A proline in a loop of the target, an ArsR family DNA-binding transcriptional regulator from Acidobacteriaceae, marked the site addressed here, with charged residues on one side and a largely hydrophobic patch on the other. The binder was an antibody Fv, numbered sequentially along each chain. All structures were modelled, and every judgement about binding came from computation rather than measurement.

Target sequence: MPRSQQALSLTQVHLISRAIADETRFQILELIYRDGPMIVGSISGQLSVTAATTSHHVRELARADLISVTKDRQYRLLTGRHSTWRAYLSRLSNLAGDAPPSQDSLQIAVAEHTCISGLPC

Starting design: VH: EVQLQQSGPELVKPGASVKMSCKASGYIFTFDGMHWVKQKPGQGLEWIGFIYPEDGNTKYNEKFKGKATLTSDKSSSTAYMELSSLTSKDSAVYYCARQDYPTQALDYWGQGTTLTVSS VL: DVLMTQTPLSLPVSLGDQASISCRSSQSILHKLLRLFLEWYLQKPGQSPKLLIYKASNRASGVPDRFSGSGSGTDFTLKISRVEAEDLGVYYCFQRFNGIRTFGGGTKLEIK

A model of the two together, with the target as the first chain:
């Protein structure tokens, strides 16, 4: 039996899957993961959603352990829990199995390099 | 008051590695991100990468992947950058800078660490 | 990669003049949001860079009101209404976008 800290429970996998299903909530997750640490106001301004709506989604992401919320004076500090995301991806990849290398794999690698070279993704 | 105190100048030979430090004080180290920036003599600023000390997550400028390695130590409130396989092109001043989480801007900078790579 | 182009490269002024520095982002597909990610920094001779402006127009703490930032889309401007000796140095625009961070090439503000 693996250590419980290294593998997500079925319940945790389910919570994460439900948390990321909402389009707006996923956009919020992306902002926190890419540009964090940040505050609710940073998200509200970027997505043109109210602070109340943002706070609701933040609570749902925190419940799924995808982000951490820490109170600092008048601010709520939002940070990504990348370890949770990696564990979730690991659990899902066990379902996918391994695929052999292909020409499509080479095309994907070139496309990622092009995005890094300043082309929009 | 926020301060970022960087380690002293380094003089190294080509092919070596160097690890420089940035000690933070005056704020909660795990609340903000830490960035590293390169400036060659007489030239502009170049972003190297970022570390979030709370969980050690990093993001690098593609140009510096394989060259720079960012780490941190929460107990000493210190961020580190290691540069490997040094050449004369690595001779520069290197800054650490704090990403303030409310503004997400680089509001405090260290004094810089001068690295000289000489044959 | 995003390229940040600053003009002019060098800006000679007399003390008390108004100065204007331009910054253009090569990122063309995004929209009105780019101003949220645009910052200005000043590096005085022999010193570390200092934050002047964030979100294109917000002055950082302690920055005098003679500094103002503006812009939209891909074009941004930093203005200094009355240049003082302490304002001399190199000005950098900086944009973070989609996790990528890029400095402009810099504009040197110097005495005529």

Binder residues are labelled heavy or light below, and all others belong to the target. Initially, heavy Y101 in CDR-H3 lay against that proline, P37, and against I39, D72, Y75 and L77, donating a hydrogen bond to D72. Heavy F31 and heavy Y52 packed nearby, while light CDR-L1 met Q46. Each candidate was compared with the parent sequence, the best design up to that point.

The first candidate, heavy D32I in CDR-H1, was predicted to be strongly deleterious. The aspartate had only grazed P37, yet with isoleucine no reliable pose emerged. So slight a contact does not explain the loss, which may reflect an effect on the loop itself.

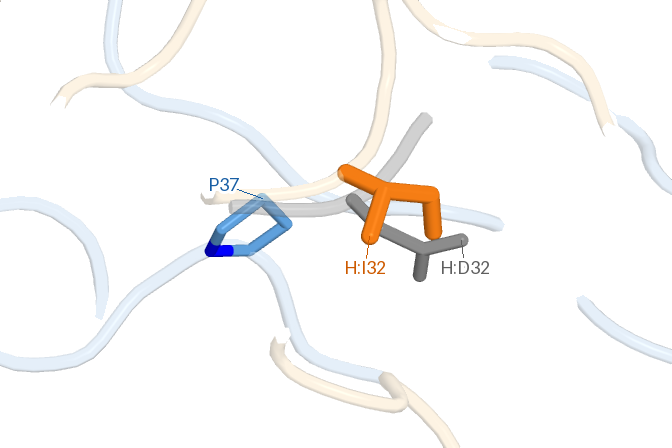
Heavy D32I overlaid on the parent pose near P37, with the old side chain gray, the new one orange and target residues blue. The close-ups each come from a single predicted structure, whose polar contacts are dashed; the text goes by what most predictions agree on, which may be fewer bonds.

Combining heavy F31L, heavy Y101R and heavy P102Y was predicted to impair binding severely, and the complex could not be modelled confidently. All three original residues had packed on the patch spanning D72, Y75 and L77. Arginine seems a poor substitute for a ring among hydrophobic neighbours, although its effect was not isolated.

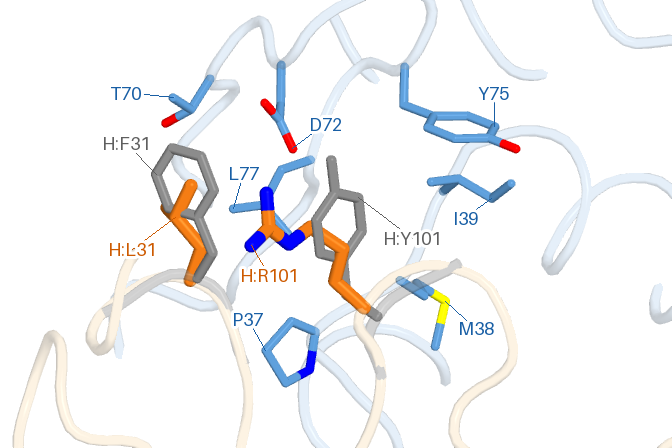
Heavy Y101R and heavy F31L overlaid on the parent pose near P37, I39, D72, Y75 and L77.

Light L33E was predicted to be neutral and was not kept. The leucine had scarcely reached Q46 and the glutamate made no lasting contact, so little appeared to be at stake in this pose.

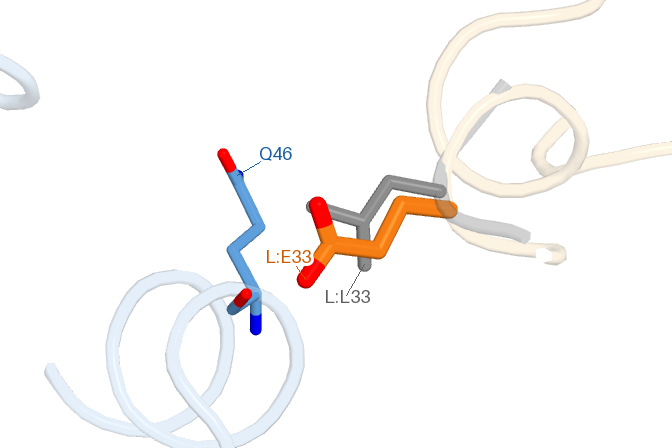
Light L33E beside Q46.

Heavy D32H, heavy F50S and light F97L together ranked better and became the parent sequence. The histidine brushed P37 as the aspartate had, the serine gave up faint contacts with G36 and P37, and neither residue at light 97 steadily touched the target. The gain may have been indirect. Heavy K59 now packed on R34 and hydrogen-bonded to the Y33 backbone, and the heavy P102 backbone bonded to S42. Heavy P102 lost its packing on Y75, and heavy Q104 its bond to the D35 backbone.

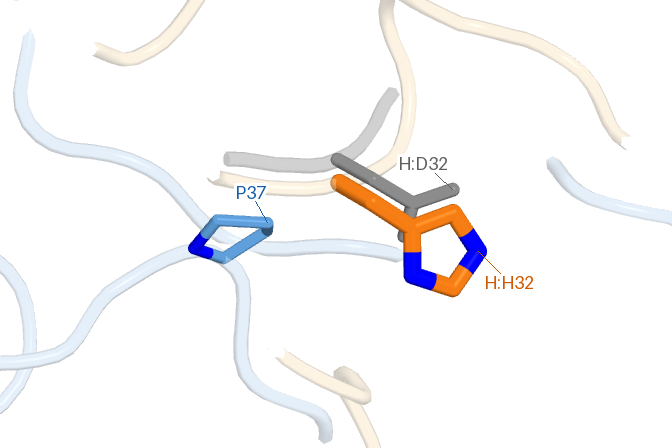
Heavy D32H beside P37.

A candidate carrying heavy K59E, light L36S and light R101H ranked far worse, with no dependable pose. It replaced the lysine lying on R34, a leucine packed on Q46 and an arginine salt-bridged to D35. Removing positive charge near that aspartate was a plausible cause.

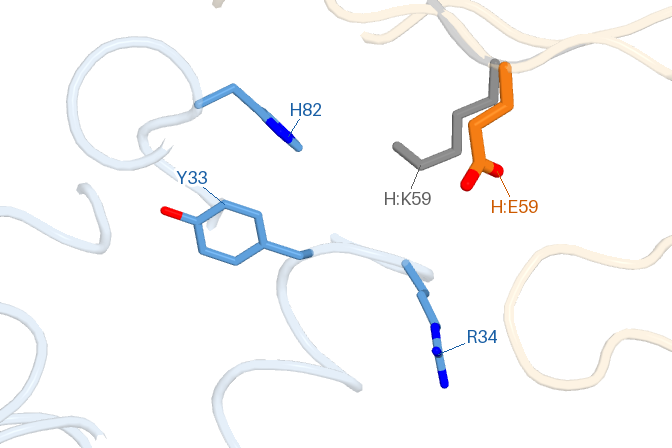
Heavy K59E overlaid on the parent pose near Y33, R34 and H82.

Heavy F31N, heavy P102V and light F37Q were jointly predicted to improve binding, and all were carried forward. The asparagine gave up packing on T70 and D72 but stayed against L77 and hydrogen-bonded to D72. The valine kept the backbone bond to S42 while adding packing on I39 and Y75. The glutamine exchanged packing on L31 and Q46 for hydrogen bonds to D35 and Q46. Amides thus met polar partners and a branched hydrocarbon met the hydrophobic patch, though their separate contributions were unknown.

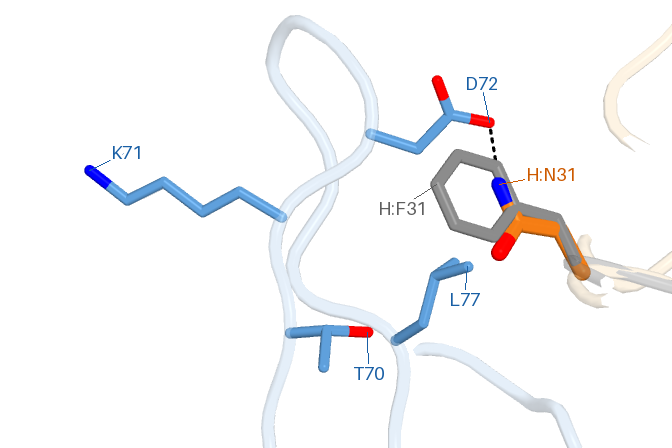
Heavy F31N among T70, K71, D72 and L77.

The set heavy K59S, light G99P and light R101E was predicted to be highly deleterious, and again yielded no credible complex. Glutamate replaced the salt-bridge partner of D35 with a like charge, serine was probably too short to reproduce the lysine's contacts with Y33 and R34, and proline may have strained CDR-L3 where glycine had skimmed R34.

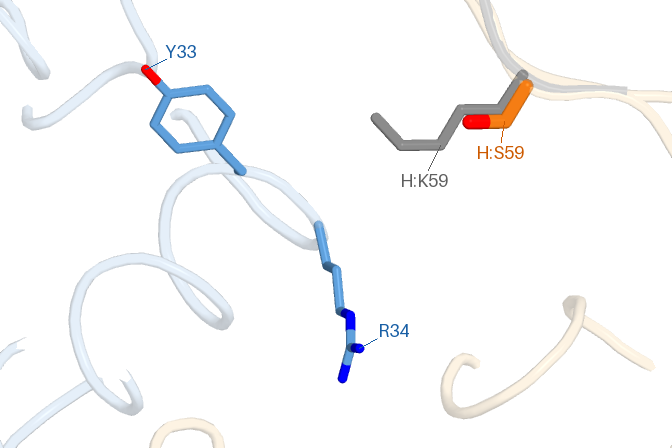
Heavy K59S overlaid on the parent pose near Y33 and R34.

With heavy Y101H, light L36E and light G99E, the design ranked much worse and its pose moved. The histidine retained P37 and L77 and formed a backbone bond with I39, but lost the tyrosine's packing on I39, D72 and Y75 and its hydrogen bond to D72. Light E36 left Q46, while light E99 settled against R34. Hydrogen bonds from light Q37 to Q46 and light N98 to R34 also disappeared, and new contacts with L31 and H82 evidently did not compensate.

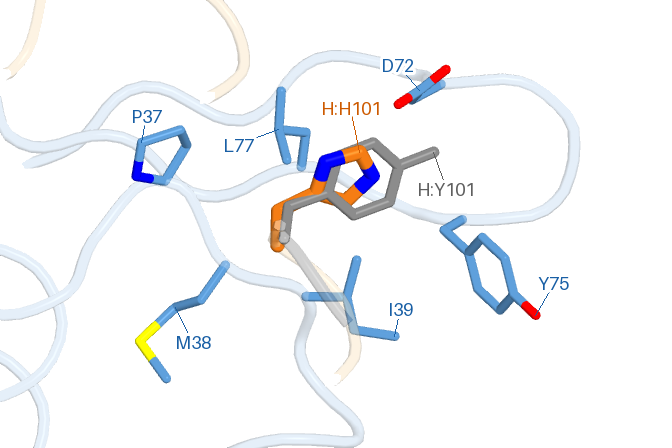
Heavy Y101H among P37, I39, D72, Y75 and L77.

Light L33T left the ranking essentially unchanged and was not adopted. The leucine had by now packed on Q46, whereas the threonine merely skirted it, along with Q27, L47 and S48. In the shifted pose, a new bond from light R101 to the R34 backbone may have offset the lost one from light Q37 to Q46.

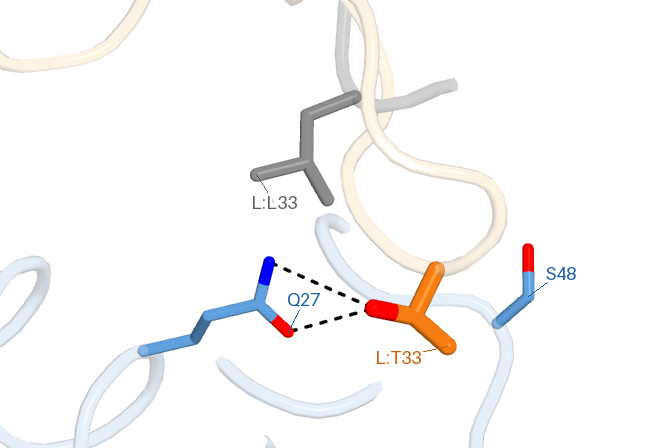
Light L33T near Q27 and S48, with the parent overlaid on the new pose.

Heavy G33P, heavy Y101G and light R101Y in combination were predicted to impair binding. The proline packed on P37, but the glycine offered only a backbone bond to I39 in place of the tyrosine's broad contact. Light Y101 hardly reached D35, and as the pose shifted the salt bridge from light R96 was lost too, leaving that aspartate without either arginine partner.

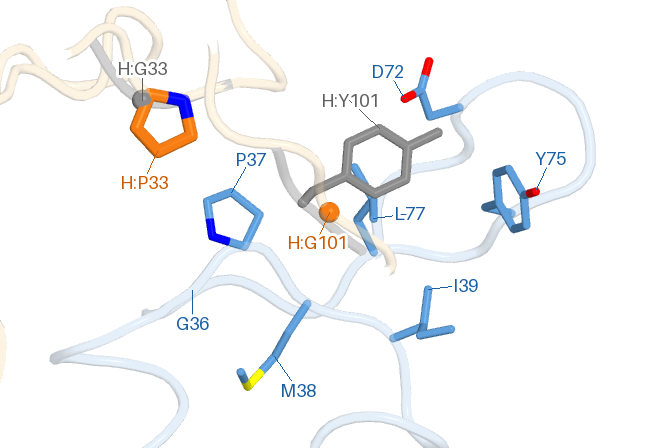
Heavy Y101G and heavy G33P near G36, P37, I39, D72, Y75 and L77.

On its own, heavy N31G ranked worse. Glycine could not hydrogen-bond to D72 and only grazed P37 and L77. Although the pose adjusted to bring heavy I28 onto D72 and heavy D55 to H82, the result suggested that the asparagine side chain was useful.

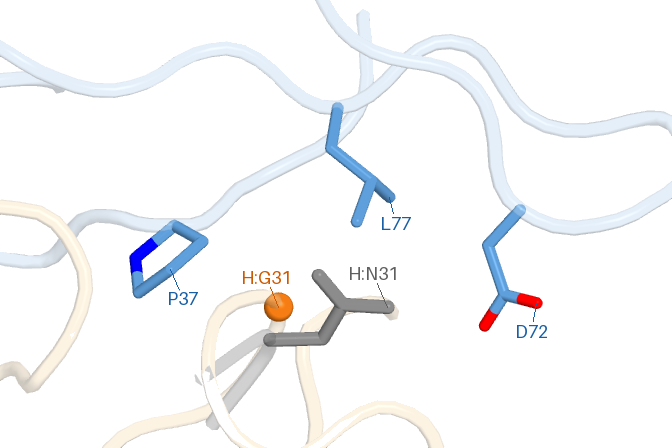
Heavy N31G near P37, D72 and L77.

Next, heavy H32R, heavy N57S and light R101K were together predicted to be deleterious. Heavy 32 remained peripheral, the serine largely withdrew from H82, and the lysine failed to keep the salt bridge to D35 in the altered pose. Positive charge alone may therefore be insufficient at light 101, where arginine offers greater reach and more hydrogen-bond donors.

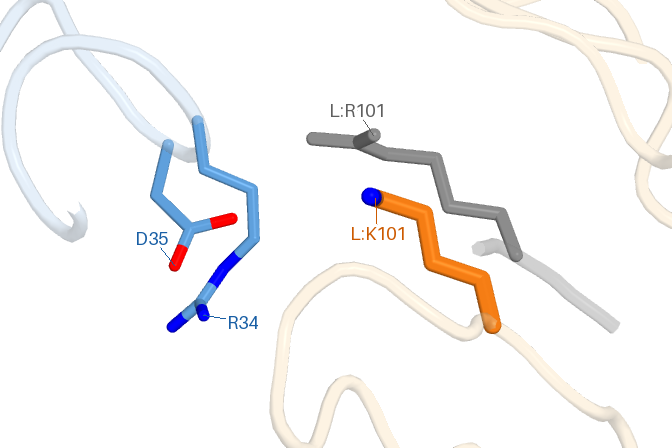
Light R101K beside R34 and D35.

The candidate with heavy S50F, heavy Y52S and light K32G ranked below the parent sequence. The restored phenylalanine only brushed G36 and P37, and light 32 made no steady contact before or after. The clearest direct loss was the packing of heavy Y52 on P37 and T79, which a small serine could not supply, although the pose also shifted.

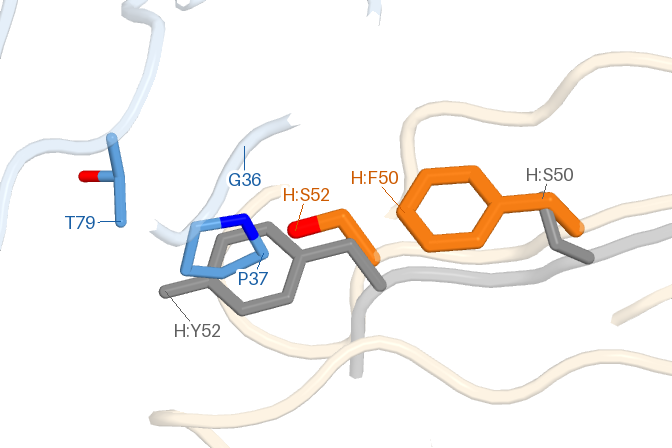
Heavy Y52S and heavy S50F near G36, P37 and T79.

Shortening side chains through heavy I28V, heavy V102A and light R96S was predicted to weaken binding. Heavy 28 lost a marginal contact with D72. The alanine preserved the backbone bond to S42 but not the packing on I39 and Y75, and the serine surrendered a salt bridge to D35. Either of these last two losses could have mattered, as could the accompanying movement of light L36 and light Q37 away from Q46.

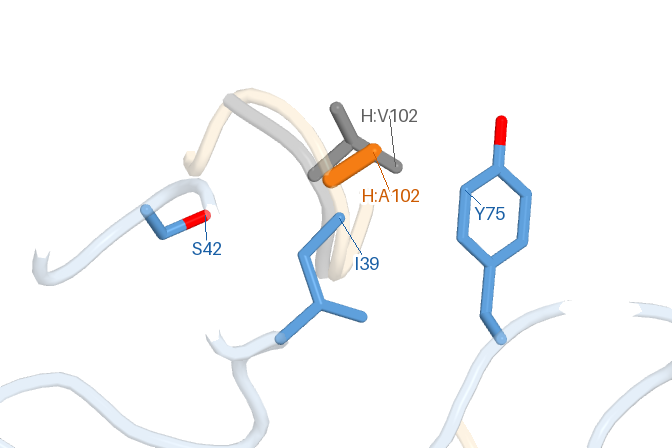
Heavy V102A near I39, S42 and Y75.

The single change heavy G33R was predicted to be beneficial and entered the parent sequence. Where glycine had barely met P37, arginine reached the G36 backbone with a hydrogen bond. The pose shifted, adding a bond from the heavy Y101 backbone to S42 and bringing light H31 onto L31 and light L33 onto Q27. These gains apparently outweighed the lost bond from heavy K59 to Y33 and the lost contacts of light L36 and light Q37 with Q46.

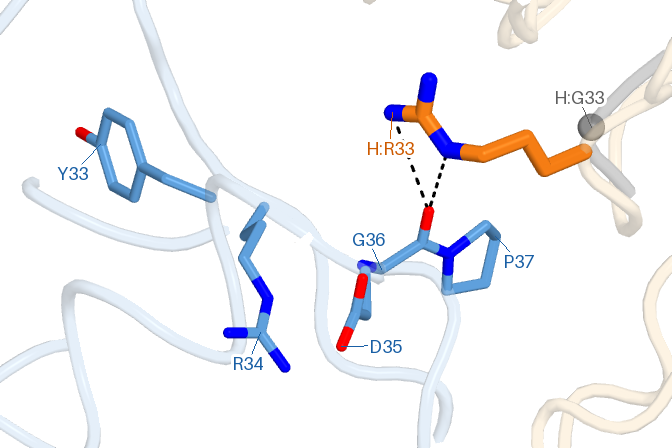
Heavy G33R beside the target segment from Y33 to P37.

Heavy Y52T, heavy Q99R and light L33K collectively ranked worse. The threonine kept P37 but lost T79. Heavy R99 extended the glutamine's bonding from the D35 backbone to those of G36 and P37, while heavy R33 lost its bond to G36, perhaps through competition. Light L33 had come to rest on Q27, I28, L31 and V49, and the lysine abandoned this mostly hydrophobic surface for Q46 and S48.

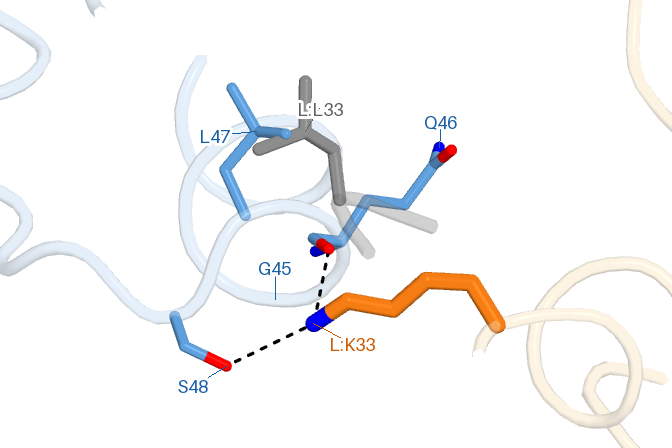
Light L33K near G45, Q46, L47 and S48, with the parent overlaid on the new pose.

The best design overall was therefore the heavy G33R candidate, which also carried heavy F31N, heavy D32H, heavy F50S, heavy P102V, light F37Q and light F97L. It ranked far better than the starting design and had a confidently predicted interface.

Final design: VH: EVQLQQSGPELVKPGASVKMSCKASGYIFTNHRMHWVKQKPGQGLEWIGSIYPEDGNTKYNEKFKGKATLTSDKSSSTAYMELSSLTSKDSAVYYCARQDYVTQALDYWGQGTTLTVSS VL: DVLMTQTPLSLPVSLGDQASISCRSSQSILHKLLRLQLEWYLQKPGQSPKLLIYKASNRASGVPDRFSGSGSGTDFTLKISRVEAEDLGVYYCFQRLNGIRTFGGGTKLEIK

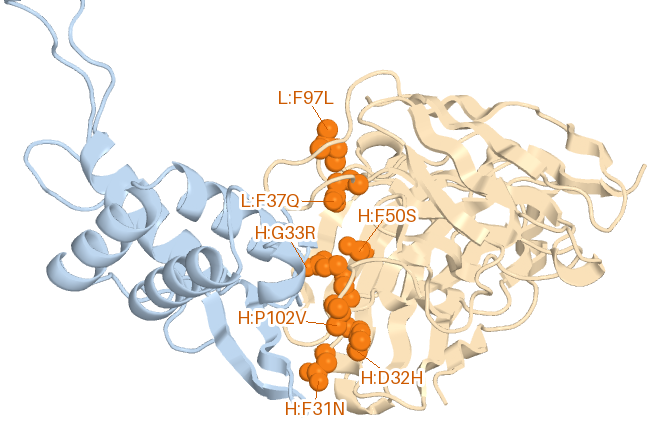
The final complex, with the target pale blue, the binder pale orange and side chains that differ from the start as orange spheres.

For this target, the predictions favored covering P37 and its neighbouring patch with tyrosines at heavy 52 and heavy 101, the latter also bonding to D72, and a valine at heavy 102 against I39 and Y75. They favored arginines at light 96 and light 101 to pair with D35, and another at heavy 33 to reach the G36 backbone. At the margins, they supported asparagine at heavy 31 for D72, a long lysine at heavy 59 against R34 and, in the final pose, leucine at light 33 against I28, L31 and V49. Only heavy 31 and heavy 33 were isolated among these preferences, and the others rest on grouped changes. The predictions argued against isoleucine at heavy 32, against shrinking or replacing the central tyrosines, and against removing or reversing the positive charges facing D35.